The target is a DUF6894 domain-containing protein from Bradyrhizobium, or possibly one domain of it. Its site combines one face of a helix with neighbouring strands and loops, and the binder is a nanobody.

Target sequence: MRRYFFDQREGDEMIPDEQGIDLVSLEAMQHEATLALAHLAKDEVRRCTIDAPARRLAINVRDEGGPVLRATFTFEIRRFQ

Starting nanobody: EVQLVESGGGLVQAGGSLRLSCAASGRTDSIFTVGWFRQAPGKERTFVARISWEEGITYYADSVKGRFTISRDNAKNTVYLQMNSLKPEDTAIYYCAARAVTSSGVLRNYWGQGTQVTVSS

Predicted structure:
């Protein structure tokens, strides 16, 4: 059992997770990160417009010992000339 | 925002059973996981069980495996904890927690106010 923190990154902006959550295993933590990223991505694609710069989202997971893993999603719609 | 209300706690004799409910309201389509945690008097809150909202994938603390079952009914926005073969050491306040994405795109934990479970010998 270990507490993990799920920091969000959007481009240069970082939103630290000050709450954290206890998870039973590394598998549970990895699953939680992927679900969080999927839900963030759903929100982001609803706001994306044609020819906008690519949107990069990440979840950086850390514990007491520091960084553990990073999950990243990139989305872009571009028109061909 | 998400609001959580636990119910189903009470006094039960050892060996008995209880079913806890966690009813979610508000922006429930933003929830991605729900879990149960418990806090005995004078102790830290500890993990009990977790379920993913859409897939139904479960994880359990070792101390409750085989005795407790977490399940969900997403049509009612409710998560259940079926507790069987209860022991005095299961006595605690049980909290439901949901993890969700807020309307401003931020990850947030939401907690209920807790329901007391007391197991007497």
């Amino acid at each position: 059992m270990r507490r993990y923190f799920f920091d969000q990154r959007e481009g240069d902006e970082m939103i630290p997770d000050e709450q954290g959550i206890d998870l039973v295993s590394l598998e549970a933590m990895q699953h939680e990160a992927t679900l969080a990223l999927a839900h963030l991505a759903k929100d982001e694609v609803r706001r994306c417009t044609i020819d906008a710069p690519a949107r990069r989202l990440a979840i950086n997971v850390r514990d007491e010992g520091g960084p553990v893993l990073r999950a990243t999603f990139t989305f872009e719609i571009r028109r061909f000339q | 925002e998400v609001q959580l209300v636990e119910s189903g706690g009470g006094l039960v004799q050892a060996g008995g059973s209880l079913r806890l409910s966690c009813a979610a309201s508000g922006r429930t389509d933003s929830i991605f996981t729900v879990g149960w945690f418990r806090q005995a008097p004078g102790k830290e809150r500890t993990f009990v069980a977790r379920i993913s909202w859409e897939e139904g994938i479960t994880y359990y603390a070792d101390s409750v495996k085989g005795r407790f079952t977490i399940s969900r009914d997403n049509a009612k926005n409710t998560v259940y904890l079926q507790m069987n073969s209860l022991k005095p050491e299961d006595t605690a306040i049980y909290y439901c927690a949901a993890r969700a994405v807020t309307s401003s795109g931020v990850l947030r934990n939401y907690w209920g106010q807790g329901t007391q479970v007391t197991v007497s010998s």

The target's helix presents H31, E32, L35, A36, H39 and L40, while its strands and loops supply F6, Q8 and the stretch from Q19 to V24. Numbering is sequential along each chain and follows no antibody scheme. Nothing here is measured: structures and binding outcomes alike are computed. Each mutant is built on the best design so far, called the baseline.

## Positions 59, 101 and 107

The first edits are Y to F at position 59, V to P at 101 and L to W at 107. Binder Y59 rests on target V24, E27 and A28, binder V101 on target H39 and L40, and binder L107 on target Q8, A36 and L40. Does binding get better or worse?

Worse, by prediction, so the baseline stays. Binder W107 reaches target F6 and I59 but loses a backbone hydrogen bond to target Q8, and the proline only grazes target H39. Those losses may outweigh the added packing.

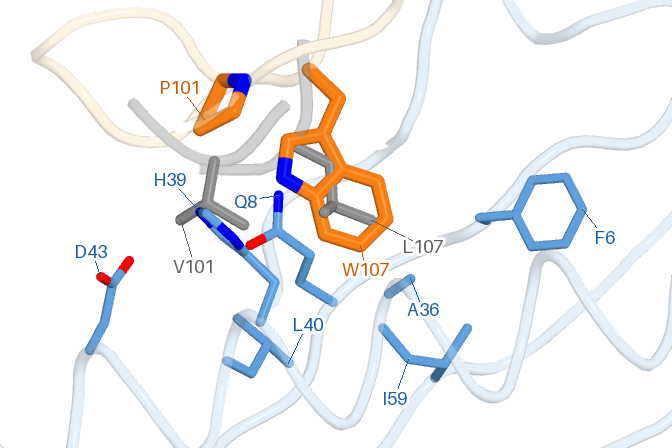
L to W at 107 and V to P at 101 near target F6, Q8, H39 and L40, with old side chains gray, new ones orange and target residues blue. Only one of the repeated predictions is pictured each time, with dashes for its possible hydrogen bonds; the discussion ignores those that don't recur across predictions.

## Positions 55, 108 and 109

Take E to K at position 55, R to G at 108 and N to K at 109. Binder E55 and R108 skim the target, while binder N109 hydrogen-bonds to target Q19 and G20. Is this a gain, a loss or neutral?

It is a large predicted loss. No reliable binding arrangement emerges, so contacts cannot tell us which edit matters.

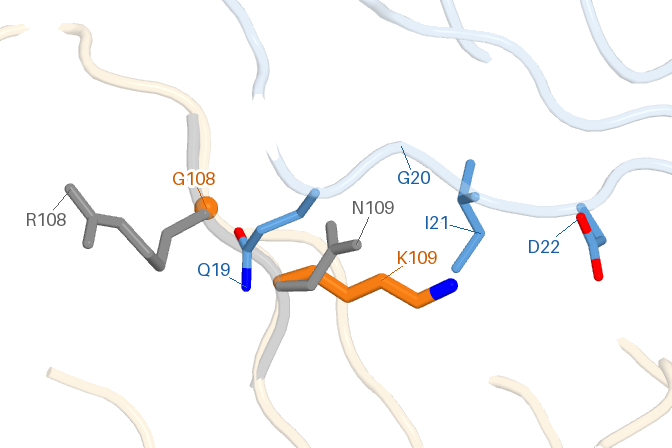
N to K at 109 and R to G at 108, laid onto the baseline's pose beside target Q19 to D22.

## Positions 59, 103 and 109

Now try Y to R at position 59, S to N at 103 and N to E at 109. The old residues respectively lie against target A28, brush target R47 and bond to target Q19. Is this mutant at least as good as the baseline?

No, it is predicted to fall far short. It cannot be placed on the target with confidence, leaving the effect of each new charge unknown.

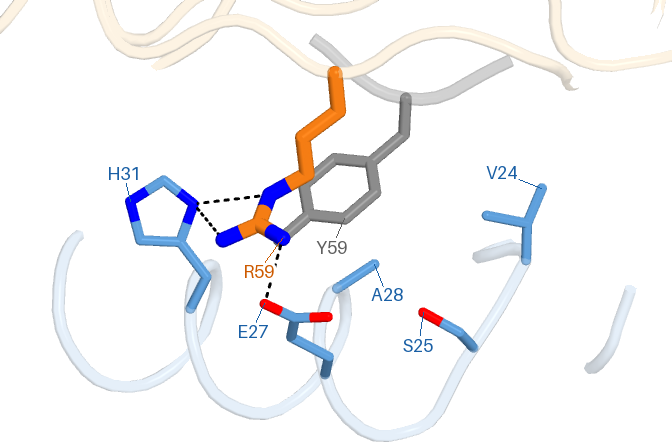
Y to R at 59 near target V24, E27, A28 and H31.

## Position 108

The only edit is R to K at position 108, where the arginine lightly touches target Q19. How does it compare?

It probably matches the baseline in predicted binding, and is not kept. Lysine makes the same faint contact, plausibly because either positive side chain serves at this edge.

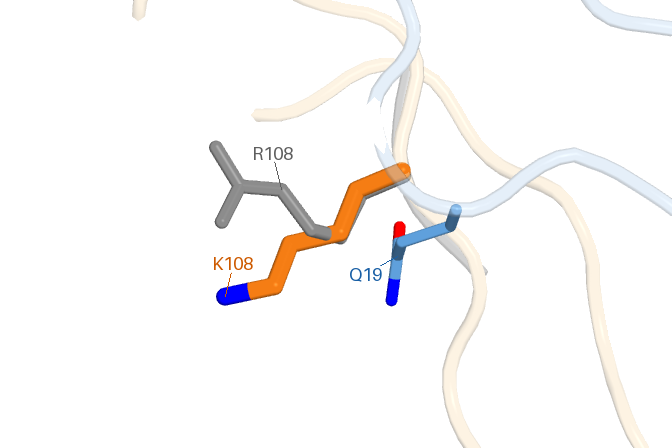
R to K at 108 beside target Q19.

## Positions 31, 99 and 109

Consider I to V at position 31, R to H at 99 and N to H at 109. Binder I31 grazes target H39, and binder N109 bonds to target Q19 and G20. Binder R99 lies against target F6 and I21 and forms a salt bridge with target E32. Would you order this over the baseline?

Predicted binding improves, and all three edits enter the baseline. Binder H99 hydrogen-bonds to target E32 and still meets target F6. Binder H109 keeps the backbone bond to target Q19 and, along with binder W111, now covers target I21. Binder V31 remains peripheral. Compact rings may suit this partly polar, partly greasy patch, though no edit can take the credit alone.

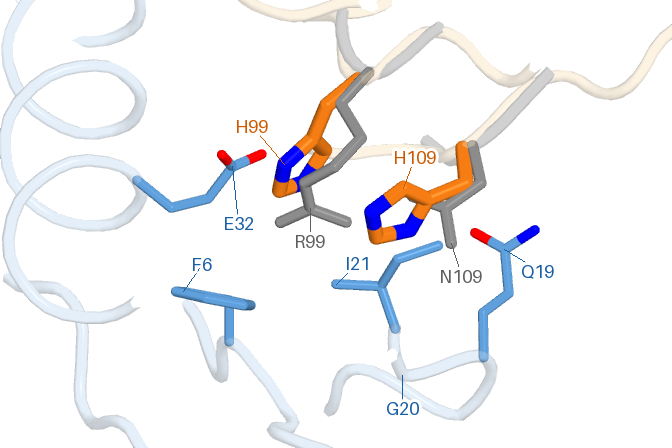
N to H at 109 and R to H at 99 among target F6, Q19, I21 and E32.

## Position 33

Binder T33 touches target E32 and hydrogen-bonds to it. Is T to M at position 33 a gain, a loss or neither?

It is a predicted gain, and M33 is carried forward. Methionine gives up the hydrogen bond but stretches across target H31, E32 and L35. Binder R50 also gains contact with target L23, and binder Y59 bonds to target H31. Broader packing along the helix seems worth more than threonine's polar contact.

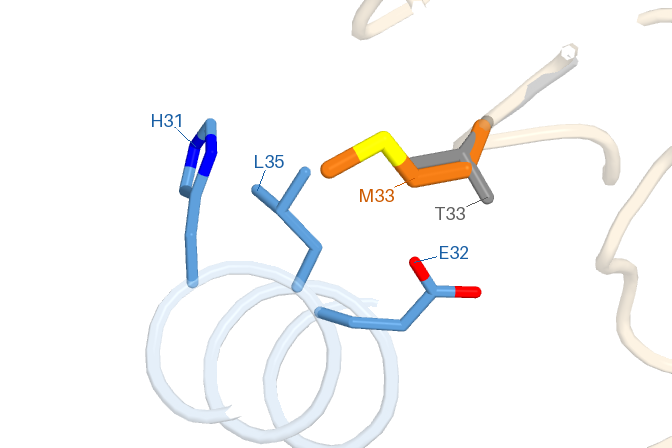
T to M at 33 against target H31, E32 and L35.

## Position 32

Binder F32 sits on target L35, A36 and H39. With F to Y at position 32, does the mutant at least equal the baseline?

No, its computed binding is far poorer. Tyrosine touches the same residues, while binder H99 loses target F6. The contacts explain little of so large a drop, but burying a hydroxyl on a largely nonpolar patch could be costly.

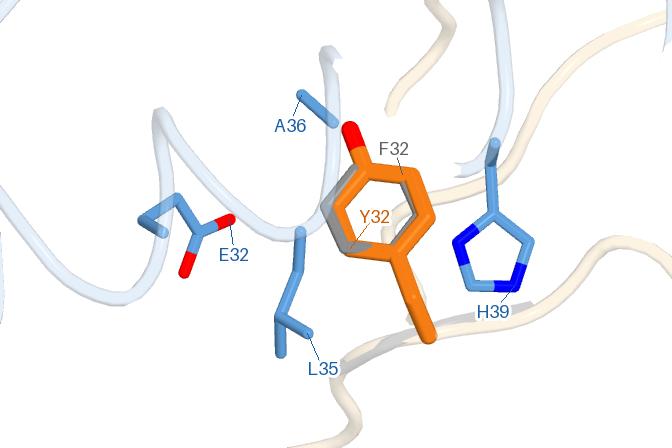
F to Y at 32 against target E32, L35, A36 and H39.

## Positions 52, 59 and 107

Next come S to G at position 52, Y to L at 59 and L to K at 107. The serine skims the target helix, the tyrosine bonds to target H31, and the old leucine nestles against target Q8, A36 and L40. How does this mutant perform?

It is expected to underperform badly. The nanobody shifts, binder K107 trades those neighbours for target F6, and binder L59 retains only target A28. A charge in leucine's hydrophobic seat is one possible cause.

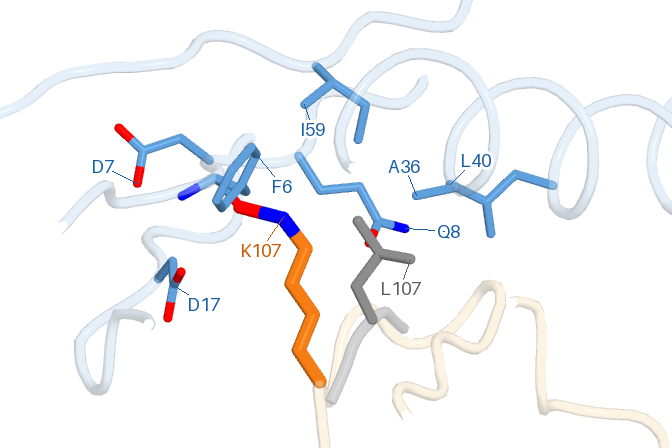
L to K at 107 among target F6, Q8, A36 and L40.

## Positions 50, 52 and 57

In CDR2, make R to N at position 50, S to Y at 52 and I to L at 57. Binder R50 forms a salt bridge with target E32, binder S52 brushes target H31 and L35, and binder I57 leans on target H31. Better, worse or the same?

Predicted binding drops. Binder Y52 gains hydrogen bonds to target A28 and E32, but the salt bridge disappears and binder M33 loses target H31 and L35. The new ring may compete with methionine for that surface.

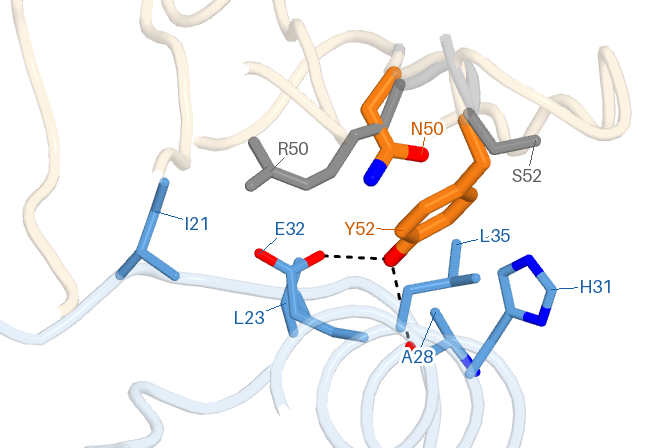
S to Y at 52 and R to N at 50 near target A28, H31, E32 and L35.

## Positions 101 and 109

Binder V101 contacts target H39 and L40, and binder H109 contacts target Q19 and I21. Would you call V to N at position 101 with H to L at 109 a gain, a loss or neutral?

The prediction is a heavy loss, with no dependable structure for the complex. Both edits change polarity, but their effects cannot be separated.

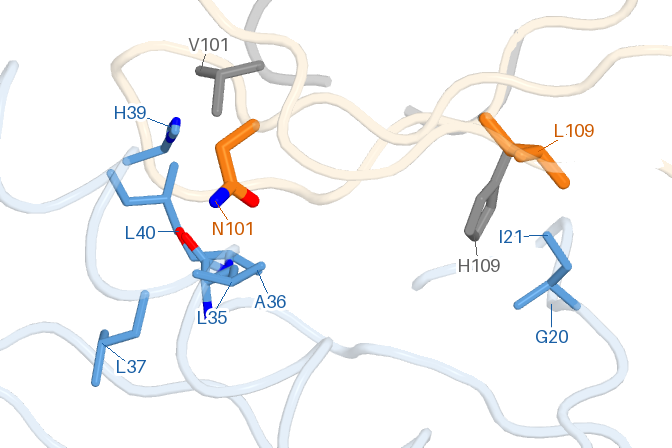
H to L at 109 and V to N at 101, laid onto the baseline's pose near target I21, H39 and L40.

## Positions 52, 57 and 105

This mutant has S to Y at position 52, I to N at 57 and G to S at 105. Binder S52 and I57 lie by target H31, and the backbone of binder G105 bonds to target Q8. Does it meet the baseline's standard?

No, it misses by a wide predicted margin. Binder S105 adds hydrogen bonds to target D43 and R47, and binder Y52 bonds to target E32. However, binder M33 loses its helix packing, and binder R27 approaches the like-charged target R46. Either could offset the new bonds.

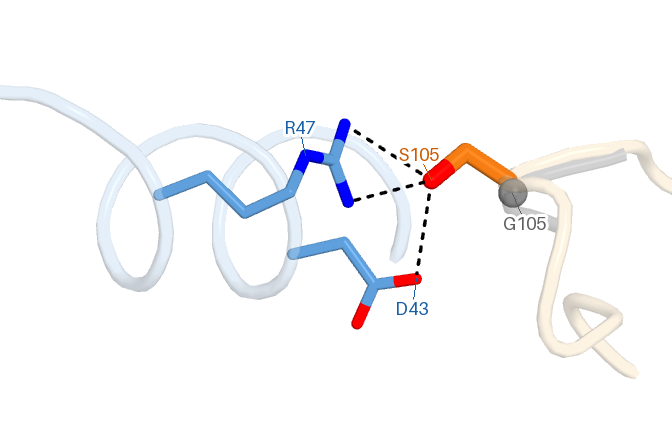
G to S at 105 beside target D43 and R47.

## Positions 59, 101 and 107 again

Try Y to I at position 59, V to Y at 101 and L to R at 107. The old tyrosine meets target A28 and H31, while the valine and leucine share target L40. How should this fare?

It is predicted to do far worse, and its placement is uncertain. Bulk and charge may be unwelcome near target L40, but no trustworthy contacts confirm that.

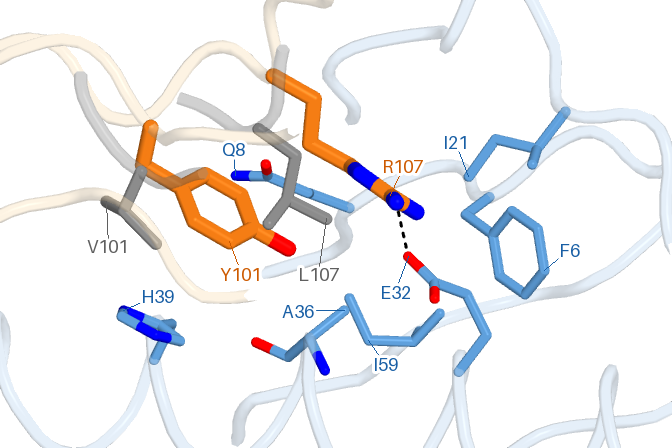
L to R at 107 and V to Y at 101 near target F6, Q8, A36 and H39.

## Positions 50 and 57

Binder R50 touches target L23 and pairs with target E32, while binder I57 rests on target H31. Do R to K at position 50 and I to T at 57 help or hurt?

They hurt predicted binding. Both new residues keep those contacts, yet binder M33 loses target H31 and L35, and binder L107 loses its packing against target Q8. The original side chains may help seat the wider interface.

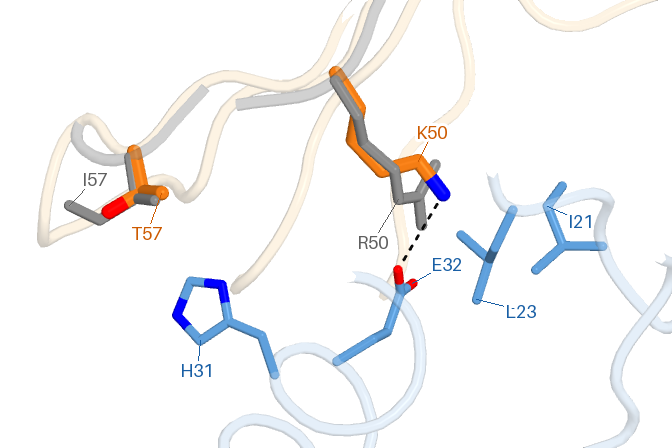
R to K at 50 and I to T at 57 near target L23, H31 and E32.

## Positions 32, 55 and 59

Combine F to Y at position 32, E to M at 55 and Y to W at 59. Binder F32 covers target L35, A36 and H39, and binder E55 and Y59 both hydrogen-bond to target H31. Gain, loss or neutral?

The computed loss is large. The rings keep their packing partners, but the bonds to target H31 vanish. Since binder Y32 is damaging alone, it may account for much of this.

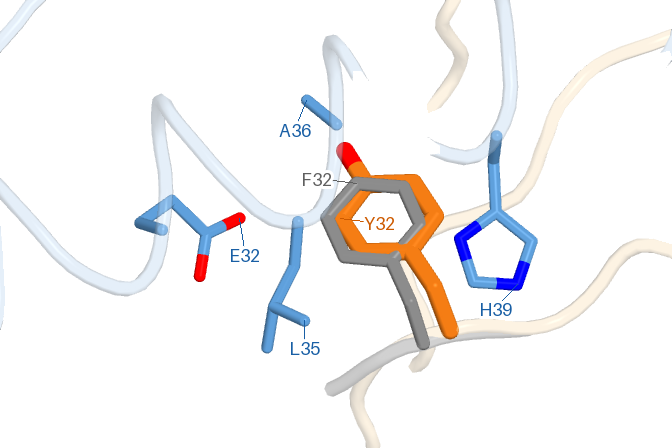
F to Y at 32 beside target L35, A36 and H39.

## Positions 32, 50 and 107

Here the edits are F to W at position 32, R to I at 50 and L to V at 107. They replace the ring on target L35, the salt bridge to target E32 and the leucine against target A36 and L40. Does the mutant keep up with the baseline?

No, it is predicted to trail far behind. Binder W32 adds a hydrogen bond to target E32, but the salt bridge is gone, and binder V107 packs only against target L40 while keeping its backbone bond. The shorter side chains may give up more than tryptophan supplies.

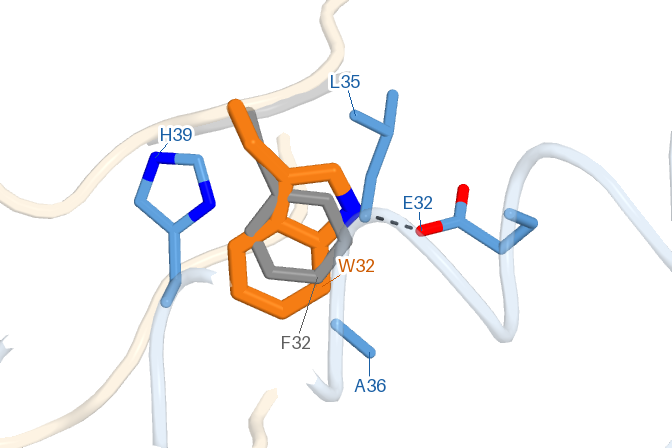
F to W at 32 against target E32, L35, A36 and H39.

## Positions 57, 101 and 109

Take I to Q at position 57, V to H at 101 and H to N at 109. The old residues touch target H31, target H39 and L40, and target Q19 and I21, respectively. What do you expect?

Predicted binding is far weaker, with no convincing arrangement to inspect. Asparagine at 109 is compatible with the starting interface, which casts some suspicion on the other edits.

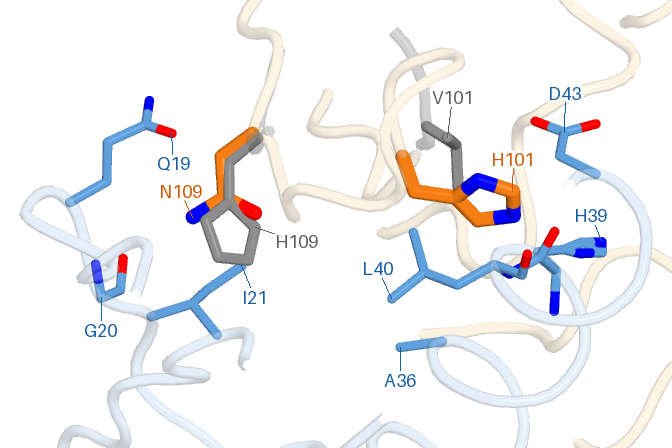
H to N at 109 and V to H at 101, laid onto the baseline's pose near target Q19, I21, H39 and L40.

## Positions 30 and 108

Binder S30 has no lasting target contact, and binder R108 just reaches target Q19. With S to V at position 30 and R to K at 108, is binding better, worse or unchanged?

It is predicted to be better, and both edits are kept. Binder V30 brushes target H39, binder K108 makes no consistent contact, and binder H109 gains target G20. The earlier neutral result for lysine points toward valine, though on a different baseline, and these small contact changes do not clearly explain the gain.

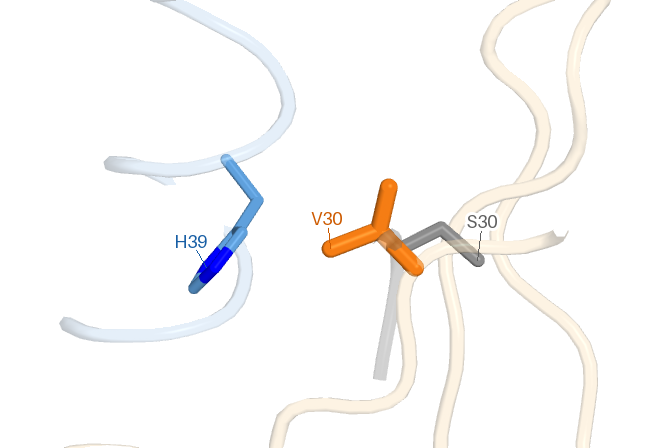
S to V at 30 near target H39.

## Positions 55, 97 and 105

Consider E to V at position 55, A to I at 97 and G to L at 105. The glutamate bonds to target H31, the alanine grazes target I21, and the glycine's backbone bonds to target Q8. Is this a gain, a loss or neither?

It is a severe predicted loss, and the baseline stands. Larger side chains at 97 and 105 might crowd the interface, but the modelled complex is too uncertain to say.

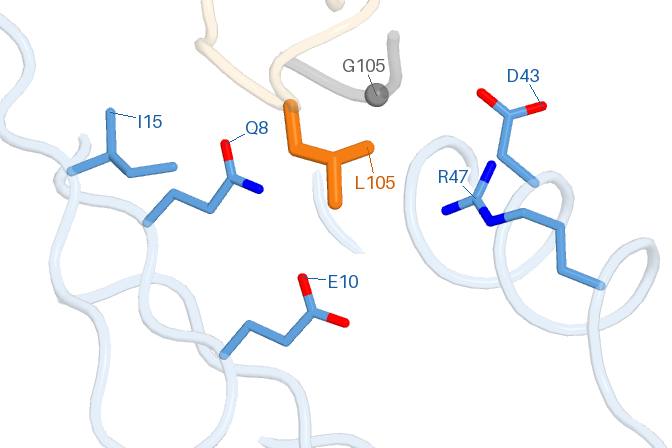
G to L at 105 near target Q8, E10, I15, D43 and R47.

## What the target wants

The best design carries S to V at position 30, I to V at 31, T to M at 33, R to H at 99, R to K at 108 and N to H at 109. Its predicted binding is far better than the start's, and its interface is modelled with confidence.

Final nanobody: EVQLVESGGGLVQAGGSLRLSCAASGRTDVVFMVGWFRQAPGKERTFVARISWEEGITYYADSVKGRFTISRDNAKNTVYLQMNSLKPEDTAIYYCAAHAVTSSGVLKHYWGQGTQVTVSS

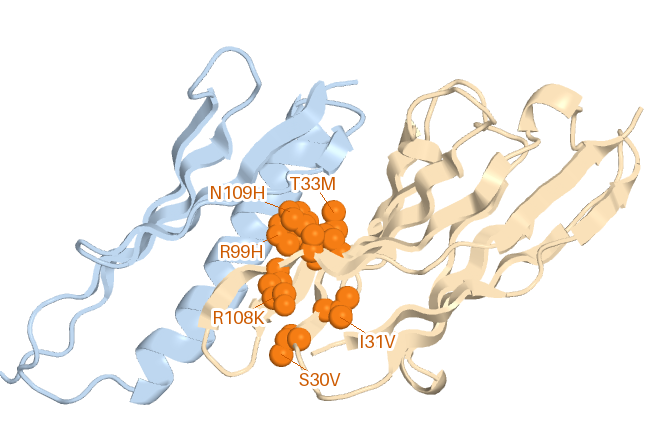
The final complex, with the target pale blue, the binder pale orange and side chains that differ from the start as orange spheres.

Along the target helix, the predictions favor nonpolar cover from binder F32, M33, I57, V101 and L107. Single edits give the clearest evidence: methionine over threonine at 33, and phenylalanine over tyrosine at 32. The other preferences rest on combined edits and modelled contacts.

Around that packing, the favored design meets target E32 with binder R50 and H99, and target H31 with binder E55 and Y59. The backbones of binder G105 and L107 bond to target Q8. Binder H109 lies across target Q19 to I21 and bonds to target D17, while the binder's framework aromatics F37 and F47 cover target I21 to V24.

The predictions disfavor a ring hydroxyl at binder position 32, along with combinations that replace binder R50, Y59, V101, G105 or L107, or that pull binder M33 off the helix. In these mutants, extra hydrogen bonds do not make up for disturbing that arrangement.